# An antibody Fv against a TsaA-like domain

The target was a bacterial TsaA-like domain-containing protein, and the sequence used may be only one domain of it. Its binding site comprised several strands, the loops beside them and a few helical residues.

Target sequence: MKQGPFHLVPIGTVHHRDEDAWIEIFPSYLDGLLGLEQFSHINVLYWLHENDHEEGRTVLQVHPCGNEANPLTGVFATHSPRRPNPIALSRCRVRSVEGSRIVVDEIDAFDGSPVLDIKSFFPDEASPPGEFRFPQWEKSEDGPQ

Starting Fv: VH: EVQLVESGGGLVQPGGSLRLSCAASGFSIDYQYMHWVRQAPGKGLEWVGWIFDYDDSTDYADSVKGRFTISADTSKNTAYLQMNSLRAEDTAVYYCARYEFPDGYWGQGTLVTVSS VL: DIQMTQSPSSLSASVGDRVTITCRASQDISRALAWYQQKPGKAPKLLIYSASRLQSGVPSRFSGSGSGTDFTLTISSLQPEDFATYYCQQSKSLRYTFGQGTKVEIK

Predicted complex (target, then binder):
Amino acid sequence: MKQGPFHLVPIGTVHHRDEDAWIEIFPSYLDGLLGLEQFSHINVLYWLHENDHEEGRTVLQVHPCGNEANPLTGVFATHSPRRPNPIALSRCRVRSVEGSRIVVDEIDAFDGSPVLDIKSFFPDEASPPGEFRFPQWEKSEDGPQ
Amino acid sequence: EVQLVESGGGLVQPGGSLRLSCAASGFSIDYQYMHWVRQAPGKGLEWVGWIFDYDDSTDYADSVKGRFTISADTSKNTAYLQMNSLRAEDTAVYYCARYEFPDGYWGQGTLVTVSS
Amino acid sequence: DIQMTQSPSSLSASVGDRVTITCRASQDISRALAWYQQKPGKAPKLLIYSASRLQSGVPSRFSGSGSGTDFTLTISSLQPEDFATYYCQQSKSLRYTFGQGTKVEIK
């Protein structure tokens, strides 16, 4: 049984310019775009390369949003960039697929962020019918800061 | 400011060779698709090919495949078009371009004339 | 490769006229369509990208519409500086193809 380390390669790069956001797919992976535009939404996995520090990878508990008033919480119950593997997930609305580019309405990644993988989103797998459950500190529409 | 400057055009006989350069400034060509497009006198625009300056992947229009080679030198921030076995129908103004919307940057072009 | 058919090949219009140029793709290209303006002796200039997005610095009298296979460039009130040839270009495939061009002449 292979236990790692596992190897990841970037397949593309996040870009922002003015009001536009897109993912540029590298030539070796262009064939992976076939059929993607049939989905209105995708999940993008990207590397938090500007937040990837050795010390941050050892962190397993944080106060969410850096707010000491929030209870100490395990990193897997947060979106903290401090975590064993600084992988981020963003659900993006696809506007179009244009050549090597997946044009999205928005993505919260920094310009230049390496993209690791993309998966289509299909609503039947999104959530249980009609109900979300989350802790009291998440009840704000603003979300964690 | 982004600029693309083509050079190396001129008069060449059929069967000859010529190398065009596209010097970029104001951005790095690394991790960029760089394109060549040509326009024959009095005619429309024809895509020639592209290079992706990271893994040196390329693609070419059927009309030039096997005769033209696109390359890049990241250290000089310059893309090149090597044209071999030139024909009269290759006579055109050659543009290099970065088609990244929203920019659409083009050079001013360099004229290649293939005649005896 | 994706064929782009542009209409008309040329037109003449007066200053202030509304001008419409059409472009048809041989297959569905979604919104991957750009419009370029080219004046004699100059490189093409991007006007519209992603079918309907106006490039920065382009006058608002230019607009684009369409999706799929049929696309339109509209100049709402033609100005003397709009004398040029206009090209559509598909970017659905990185093997870019262009319409044959529409020459707009000002009377």

All structures and changes in binding described here came from prediction, not measurement.

Binder residues carry HC (heavy chain) or LC (light chain), and unprefixed residues belong to the target. Numbering is sequential along each chain, not by an antibody scheme. Each step was compared with the template, the best design up to that point.

## CDR-H3 and the flanking loops

Step 1 made HC E100→D and HC P102→S in CDR-H3, and predicted binding was improved. The shorter acid kept the salt bridge to R17 and lay against W22 instead of R101. Serine replaced proline's packing on R17 and W22 with a hydrogen bond to R17, plausibly suiting that charged side chain. Both substitutions entered the template.

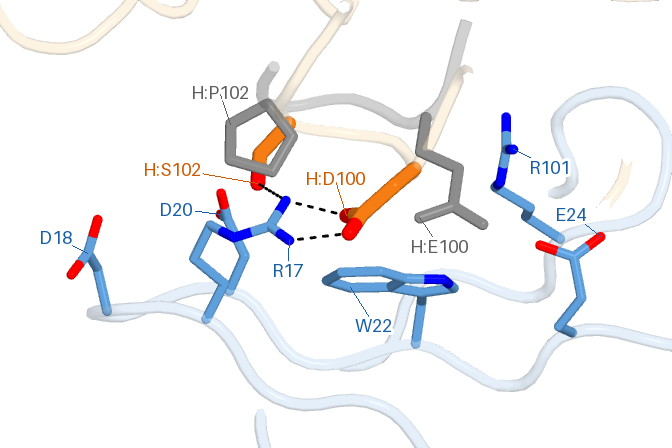
HC E100→D and HC P102→S near R17, W22 and R101, with old side chains gray, new ones orange and target residues blue. These views use one predicted model apiece and draw its polar contacts as dashes; the description keeps to bonds found in a majority of the models.

In step 2, HC S57→N (CDR-H2) and LC A32→N (CDR-L1) were predicted to be strongly deleterious. The original small side chains had rested on P27 and E98, respectively. Asparagine may have crowded either spot, but the variant could not be placed reliably, leaving the cause unknown.

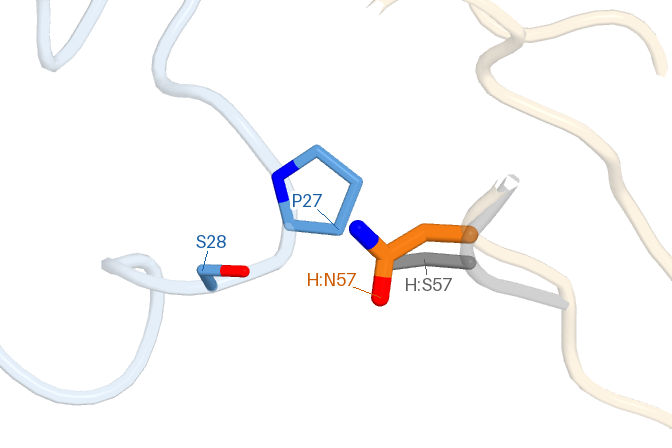
HC S57→N beside P27 and S28.

Step 3 introduced HC Y99→K and HC S102→F in CDR-H3, which were predicted to weaken binding. Lysine kept the backbone hydrogen bond to R101 but lost the packing, and its positive charge may have been unwelcome there. Phenylalanine met W22 and R101 but could not hydrogen-bond to R17. Nearby, HC D100 left W22 and HC F101 left V103.

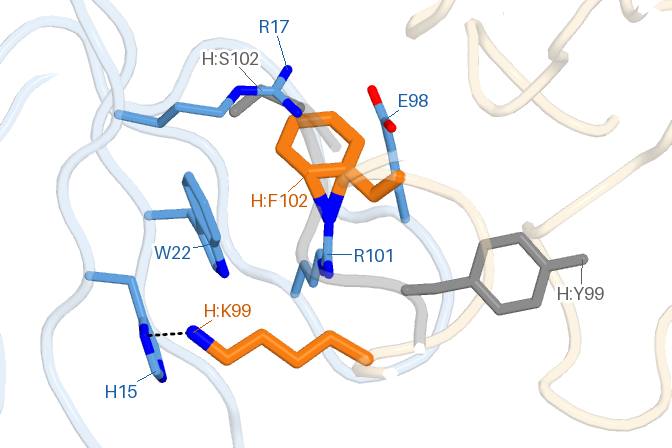
HC Y99→K and HC S102→F near R17, W22 and R101, with the old binder laid onto the new pose.

With HC Y99→D and LC A32→R in step 4, the modelled interaction got much weaker. Opposite charges might have seemed apt where tyrosine had touched R101 and alanine E98, yet no dependable pose emerged. Losing the ring or enlarging the alanine could each have been responsible.

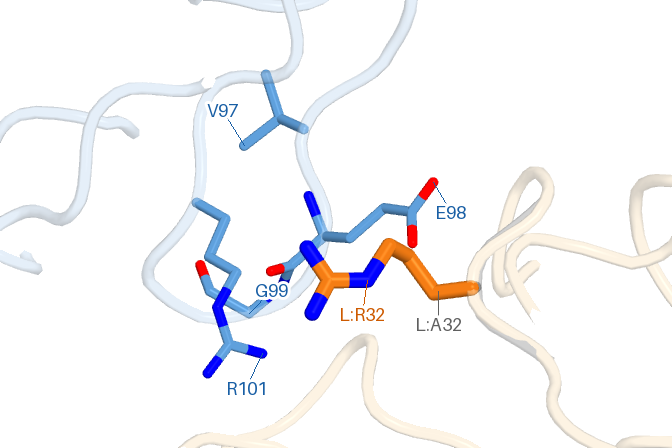
LC A32→R near E98 and G99, with the variant laid onto the earlier design's pose.

## The S28 loop and the strand face

Step 5 paired HC D55→E (CDR-H2) with HC Y99→F and was predicted to strengthen binding. Aspartate had hydrogen-bonded to S28; the longer glutamate also reached its backbone and packed against it, a plausible source of the gain. Phenylalanine kept the backbone bond to R101, though not the packing. Elsewhere, HC Y105 gained a hydrogen bond to R17 and LC S30 lost one to E37. This design became the template.

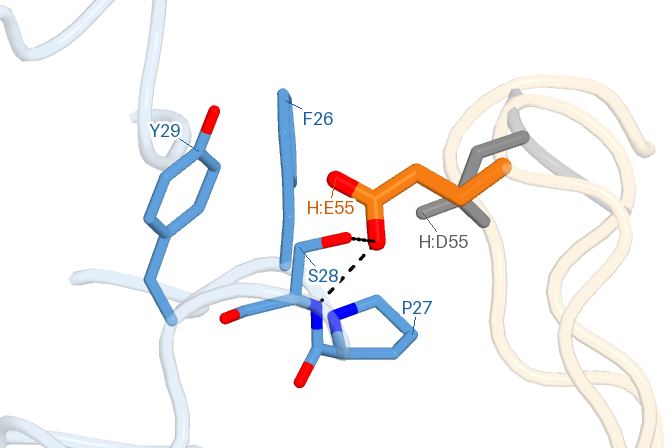
HC D55→E beside P27, S28 and Y29.

Step 6 combined HC D103→F and HC Y105→V (CDR-H3) with LC S50→R (CDR-L2), and predicted binding was reduced. The hydrophobic replacements gave up a salt bridge and a hydrogen bond to R17. Arginine turned serine's hydrogen bond with E98 into a salt bridge, while LC Y49 lost its bond to D20. The new ion pair apparently did not repay the losses.

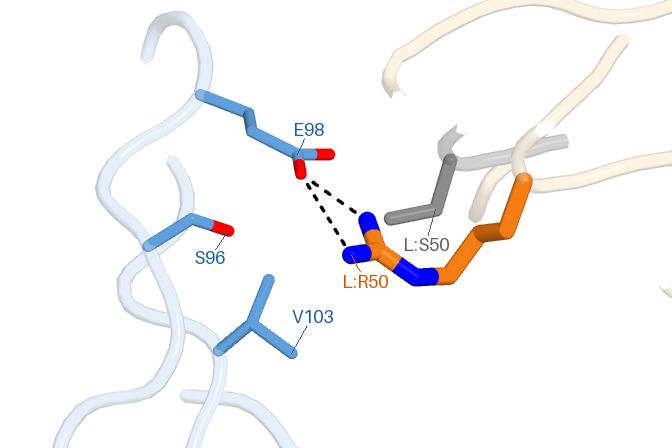
LC S50→R near S96, E98 and V103.

In step 7, HC Y54→W (CDR-H2) and HC F101→L (CDR-H3) were predicted to be neutral. Tryptophan lay on F26 as tyrosine had. Leucine covered D20, W22, R101 and V103, missing only E98, which suggested that hydrophobic bulk mattered more here than aromaticity. The template stayed as it was.

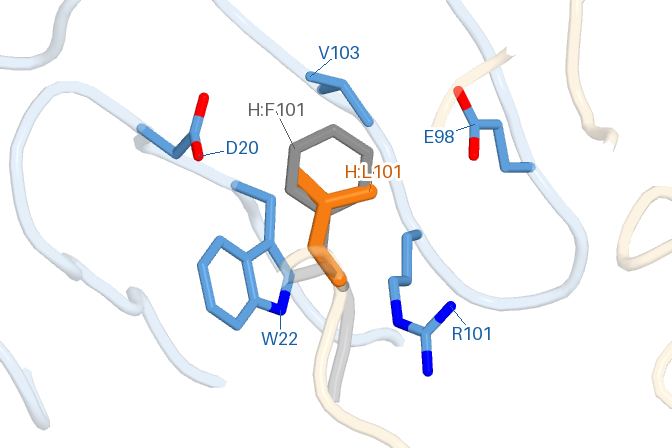
HC F101→L among D20, W22, E98, R101 and V103.

Step 8 restored two starting residues through HC E55→D and HC S102→P, and was predicted to impair binding severely. Aspartate still hydrogen-bonded to S28 but lost the backbone bond and the packing. Proline packed on R17, which serine had only grazed in this template. The shorter reach toward S28 was the more visible loss, although proline could also have constrained CDR-H3.

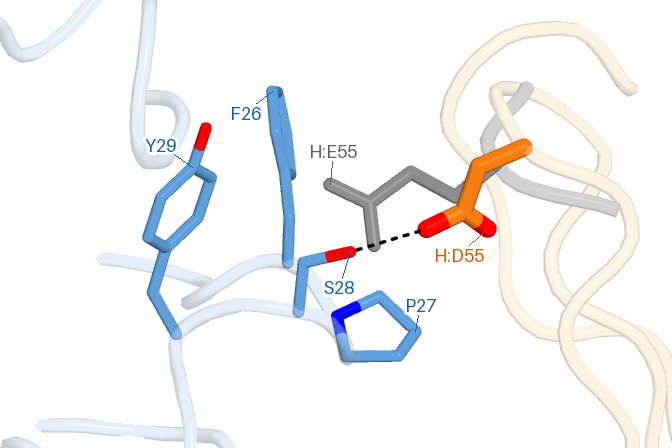
HC E55→D beside P27, S28 and Y29.

## Around F26 and P27

Predicted binding was unchanged in step 9, after HC Y31→W (CDR-H1) and LC R53→A (CDR-L2). Tryptophan spread from F26 onto P10, T13 and P114. Alanine gave up salt bridges to E19 and D20 but removed a like charge near R95. Gains and losses may have cancelled, and neither substitution was kept.

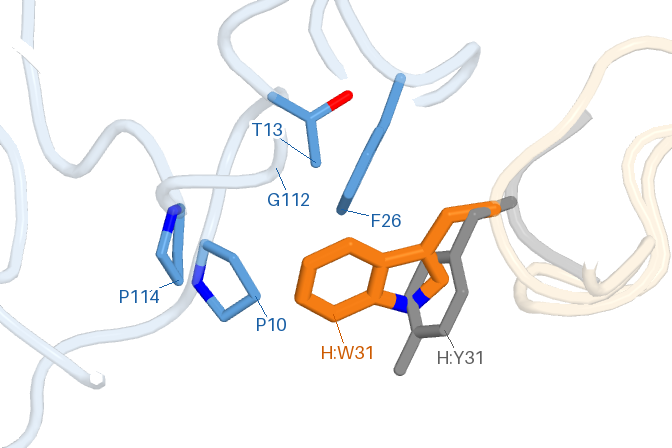
HC Y31→W among P10, T13, F26 and P114.

Step 10 tried HC S57→L and LC R31→K (CDR-L1), a pair predicted to be neutral and not carried forward. Leucine added S28 to serine's contact with P27, so this position evidently had room for a larger side chain. Lysine, like arginine, merely brushed E98.

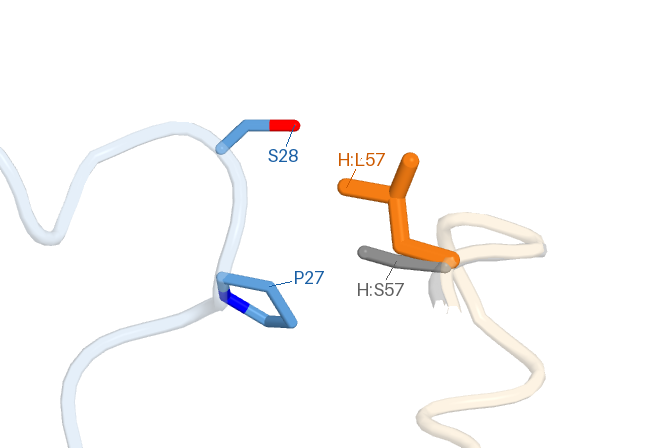
HC S57→L beside P27 and S28.

Step 11 brought HC Y54→I, HC E55→V and LC K92→Y (CDR-L3), and the modelled interaction got weaker. Isoleucine lost contact with F26; valine touched F26 but abandoned S28. Lysine had formed a salt bridge with E37 and hydrogen bonds to the V97 and G99 backbones, whereas tyrosine only leaned on G99. Bonds from LC S91 to G99 and HC Y105 to R17 also vanished, so the damage was probably shared.

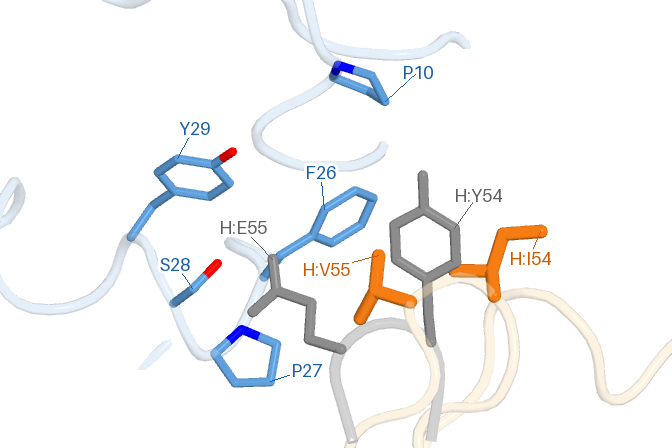
HC Y54→I and HC E55→V near F26, P27 and S28.

In step 12, HC Y33→I (CDR-H1), HC S102→Y and LC A32→N were predicted to be strongly deleterious. HC Y33 had packed on E24, P27 and S100 and hydrogen-bonded to the I25 backbone, a bond isoleucine's side chain cannot make. No trustworthy pose was found. That had now happened with every enlargement of LC A32, hinting at limited room beside E98, though always alongside other substitutions.

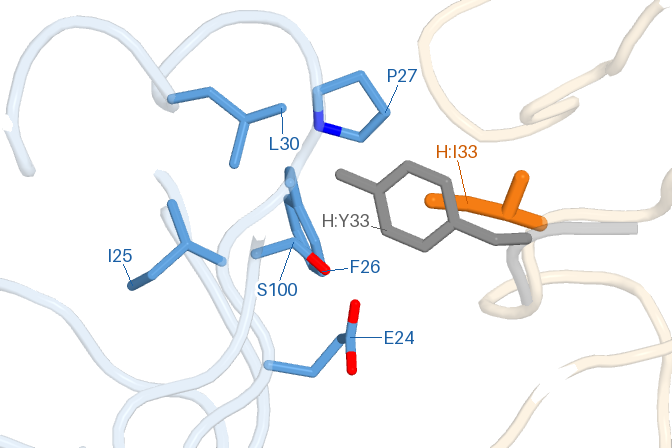
HC Y33→I near E24, I25, P27 and S100.

## CDR-L3 and the other rim contacts

Step 13 made HC Q32→K (CDR-H1), HC D53→P (CDR-H2) and LC K92→R, which together were predicted to be beneficial. Arginine preserved lysine's bonds to E37, V97 and G99. Neither replaced HC residue had held the target steadily; the new lysine just reached H15, and proline made no lasting contact. The contacts did not explain the gain. All three substitutions joined the template.

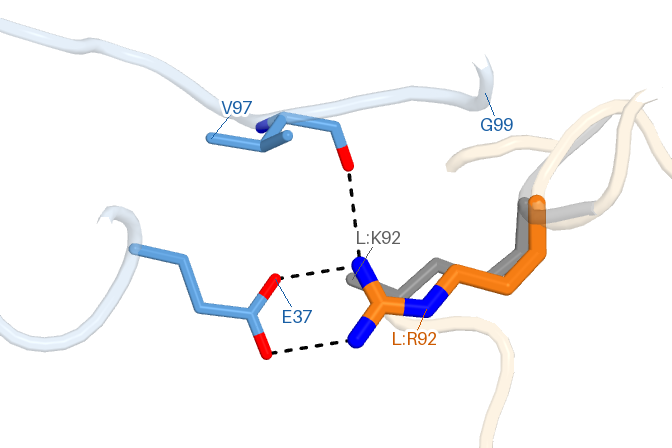
LC K92→R beside E37, V97 and G99.

Step 14 combined HC E55→D with LC Y96→W (CDR-L3), and predicted binding was greatly reduced. Aspartate again lost the packing and backbone bond at S28, while tryptophan lost tyrosine's hydrogen bond to R101. Both returns to aspartate had fared badly, supporting a need for glutamate's length without isolating it.

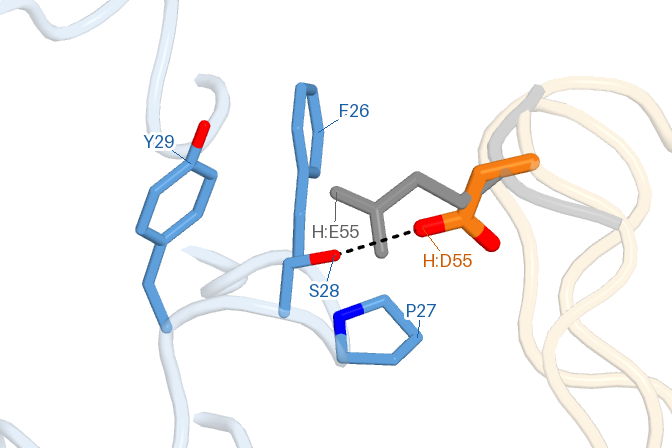
HC E55→D next to F26, P27 and S28.

HC F52→L (CDR-H2) and LC Y49→T (framework), in step 15, were predicted to weaken binding substantially. Leucine still touched F26 and P27, but threonine, probably too short, lost tyrosine's hydrogen bond and packing with D20. New contacts from HC Y31 to T13 and HC K32 to H15 did not compensate.

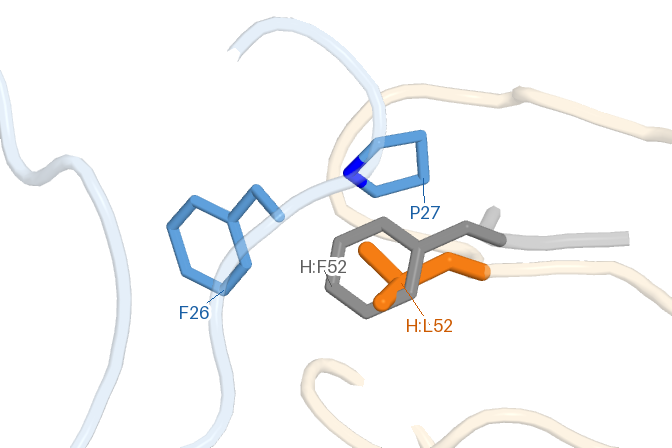
HC F52→L against F26 and P27.

Step 16 made HC F52→I and LC R92→K and was predicted to impair binding. Isoleucine retained F26 and P27, and the extra T13 and H15 contacts reappeared. Lysine lost E37 and only skimmed V97 and G99. Since it had bonded well there in earlier templates, losing the HC F52 ring may have shifted the fit.

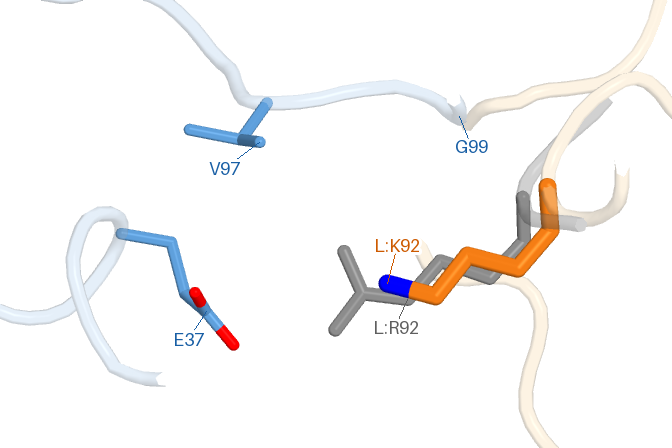
LC R92→K near E37, V97 and G99.

In step 17, HC D103→S and LC R92→H left predicted binding unchanged. Serine packed on R17, which aspartate had scarcely touched in this template. Histidine lost the bonds to E37 and V97 but kept the backbone pairing with G99, suggesting that the salt bridge was dispensable here. Neither substitution was adopted.

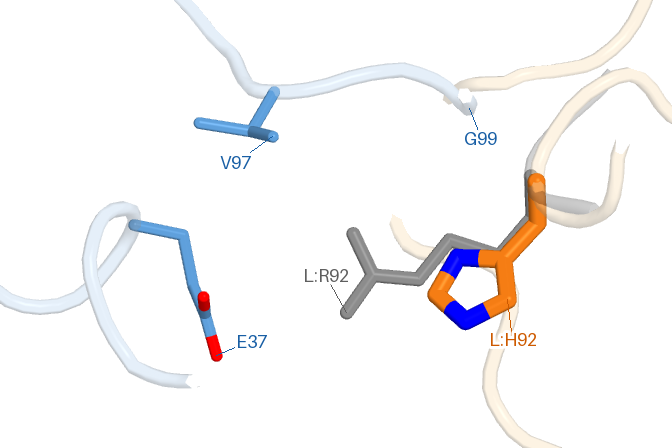
LC R92→H near E37, V97 and G99.

## The interface as a whole

The best design came from step 13. It carried HC Q32→K, HC D53→P, HC D55→E, HC Y99→F, HC E100→D, HC P102→S and LC K92→R. Its predicted binding was greatly improved over the start, with moderate confidence in the modelled interface.

Final Fv: VH: EVQLVESGGGLVQPGGSLRLSCAASGFSIDYKYMHWVRQAPGKGLEWVGWIFPYEDSTDYADSVKGRFTISADTSKNTAYLQMNSLRAEDTAVYYCARFDFSDGYWGQGTLVTVSS VL: DIQMTQSPSSLSASVGDRVTITCRASQDISRALAWYQQKPGKAPKLLIYSASRLQSGVPSRFSGSGSGTDFTLTISSLQPEDFATYYCQQSRSLRYTFGQGTKVEIK

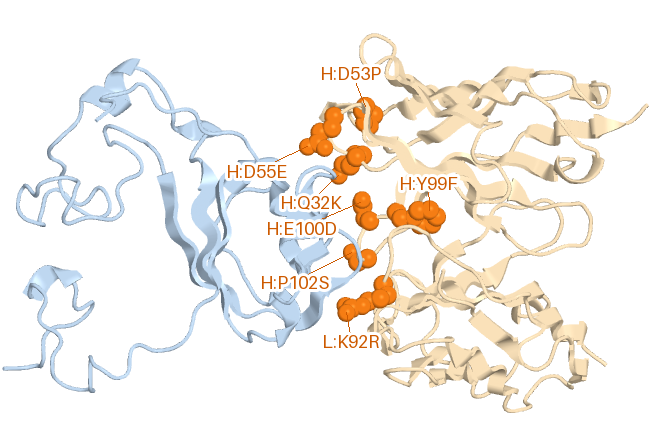
The final complex, with the target pale blue, the binder pale orange and side chains that differ from the start as orange spheres.

Because substitutions always came in groups, the preferences at single positions remained inferences. The predictions favored aromatic side chains around F26 and P27, at HC 31, 33, 52 and 54, and a glutamate at HC 55 long enough to reach the S28 backbone. Around R17, they favored polar partners: HC D100, HC S102 and HC Y105. HC 101 suited a large hydrophobic residue over W22 and V103, and HC 99 an uncharged ring beside R101.

On the light chain, the predictions favored LC Y49 at D20, LC Y96 at R101, and backbone pairing of LC 91 and 92 with G99, with arginine or histidine accepted at LC 92. They argued against enlarging LC A32, shortening HC E55, charging HC 99, placing proline or an aromatic ring at HC 102, and trading the polar contacts to R17 for hydrophobic side chains.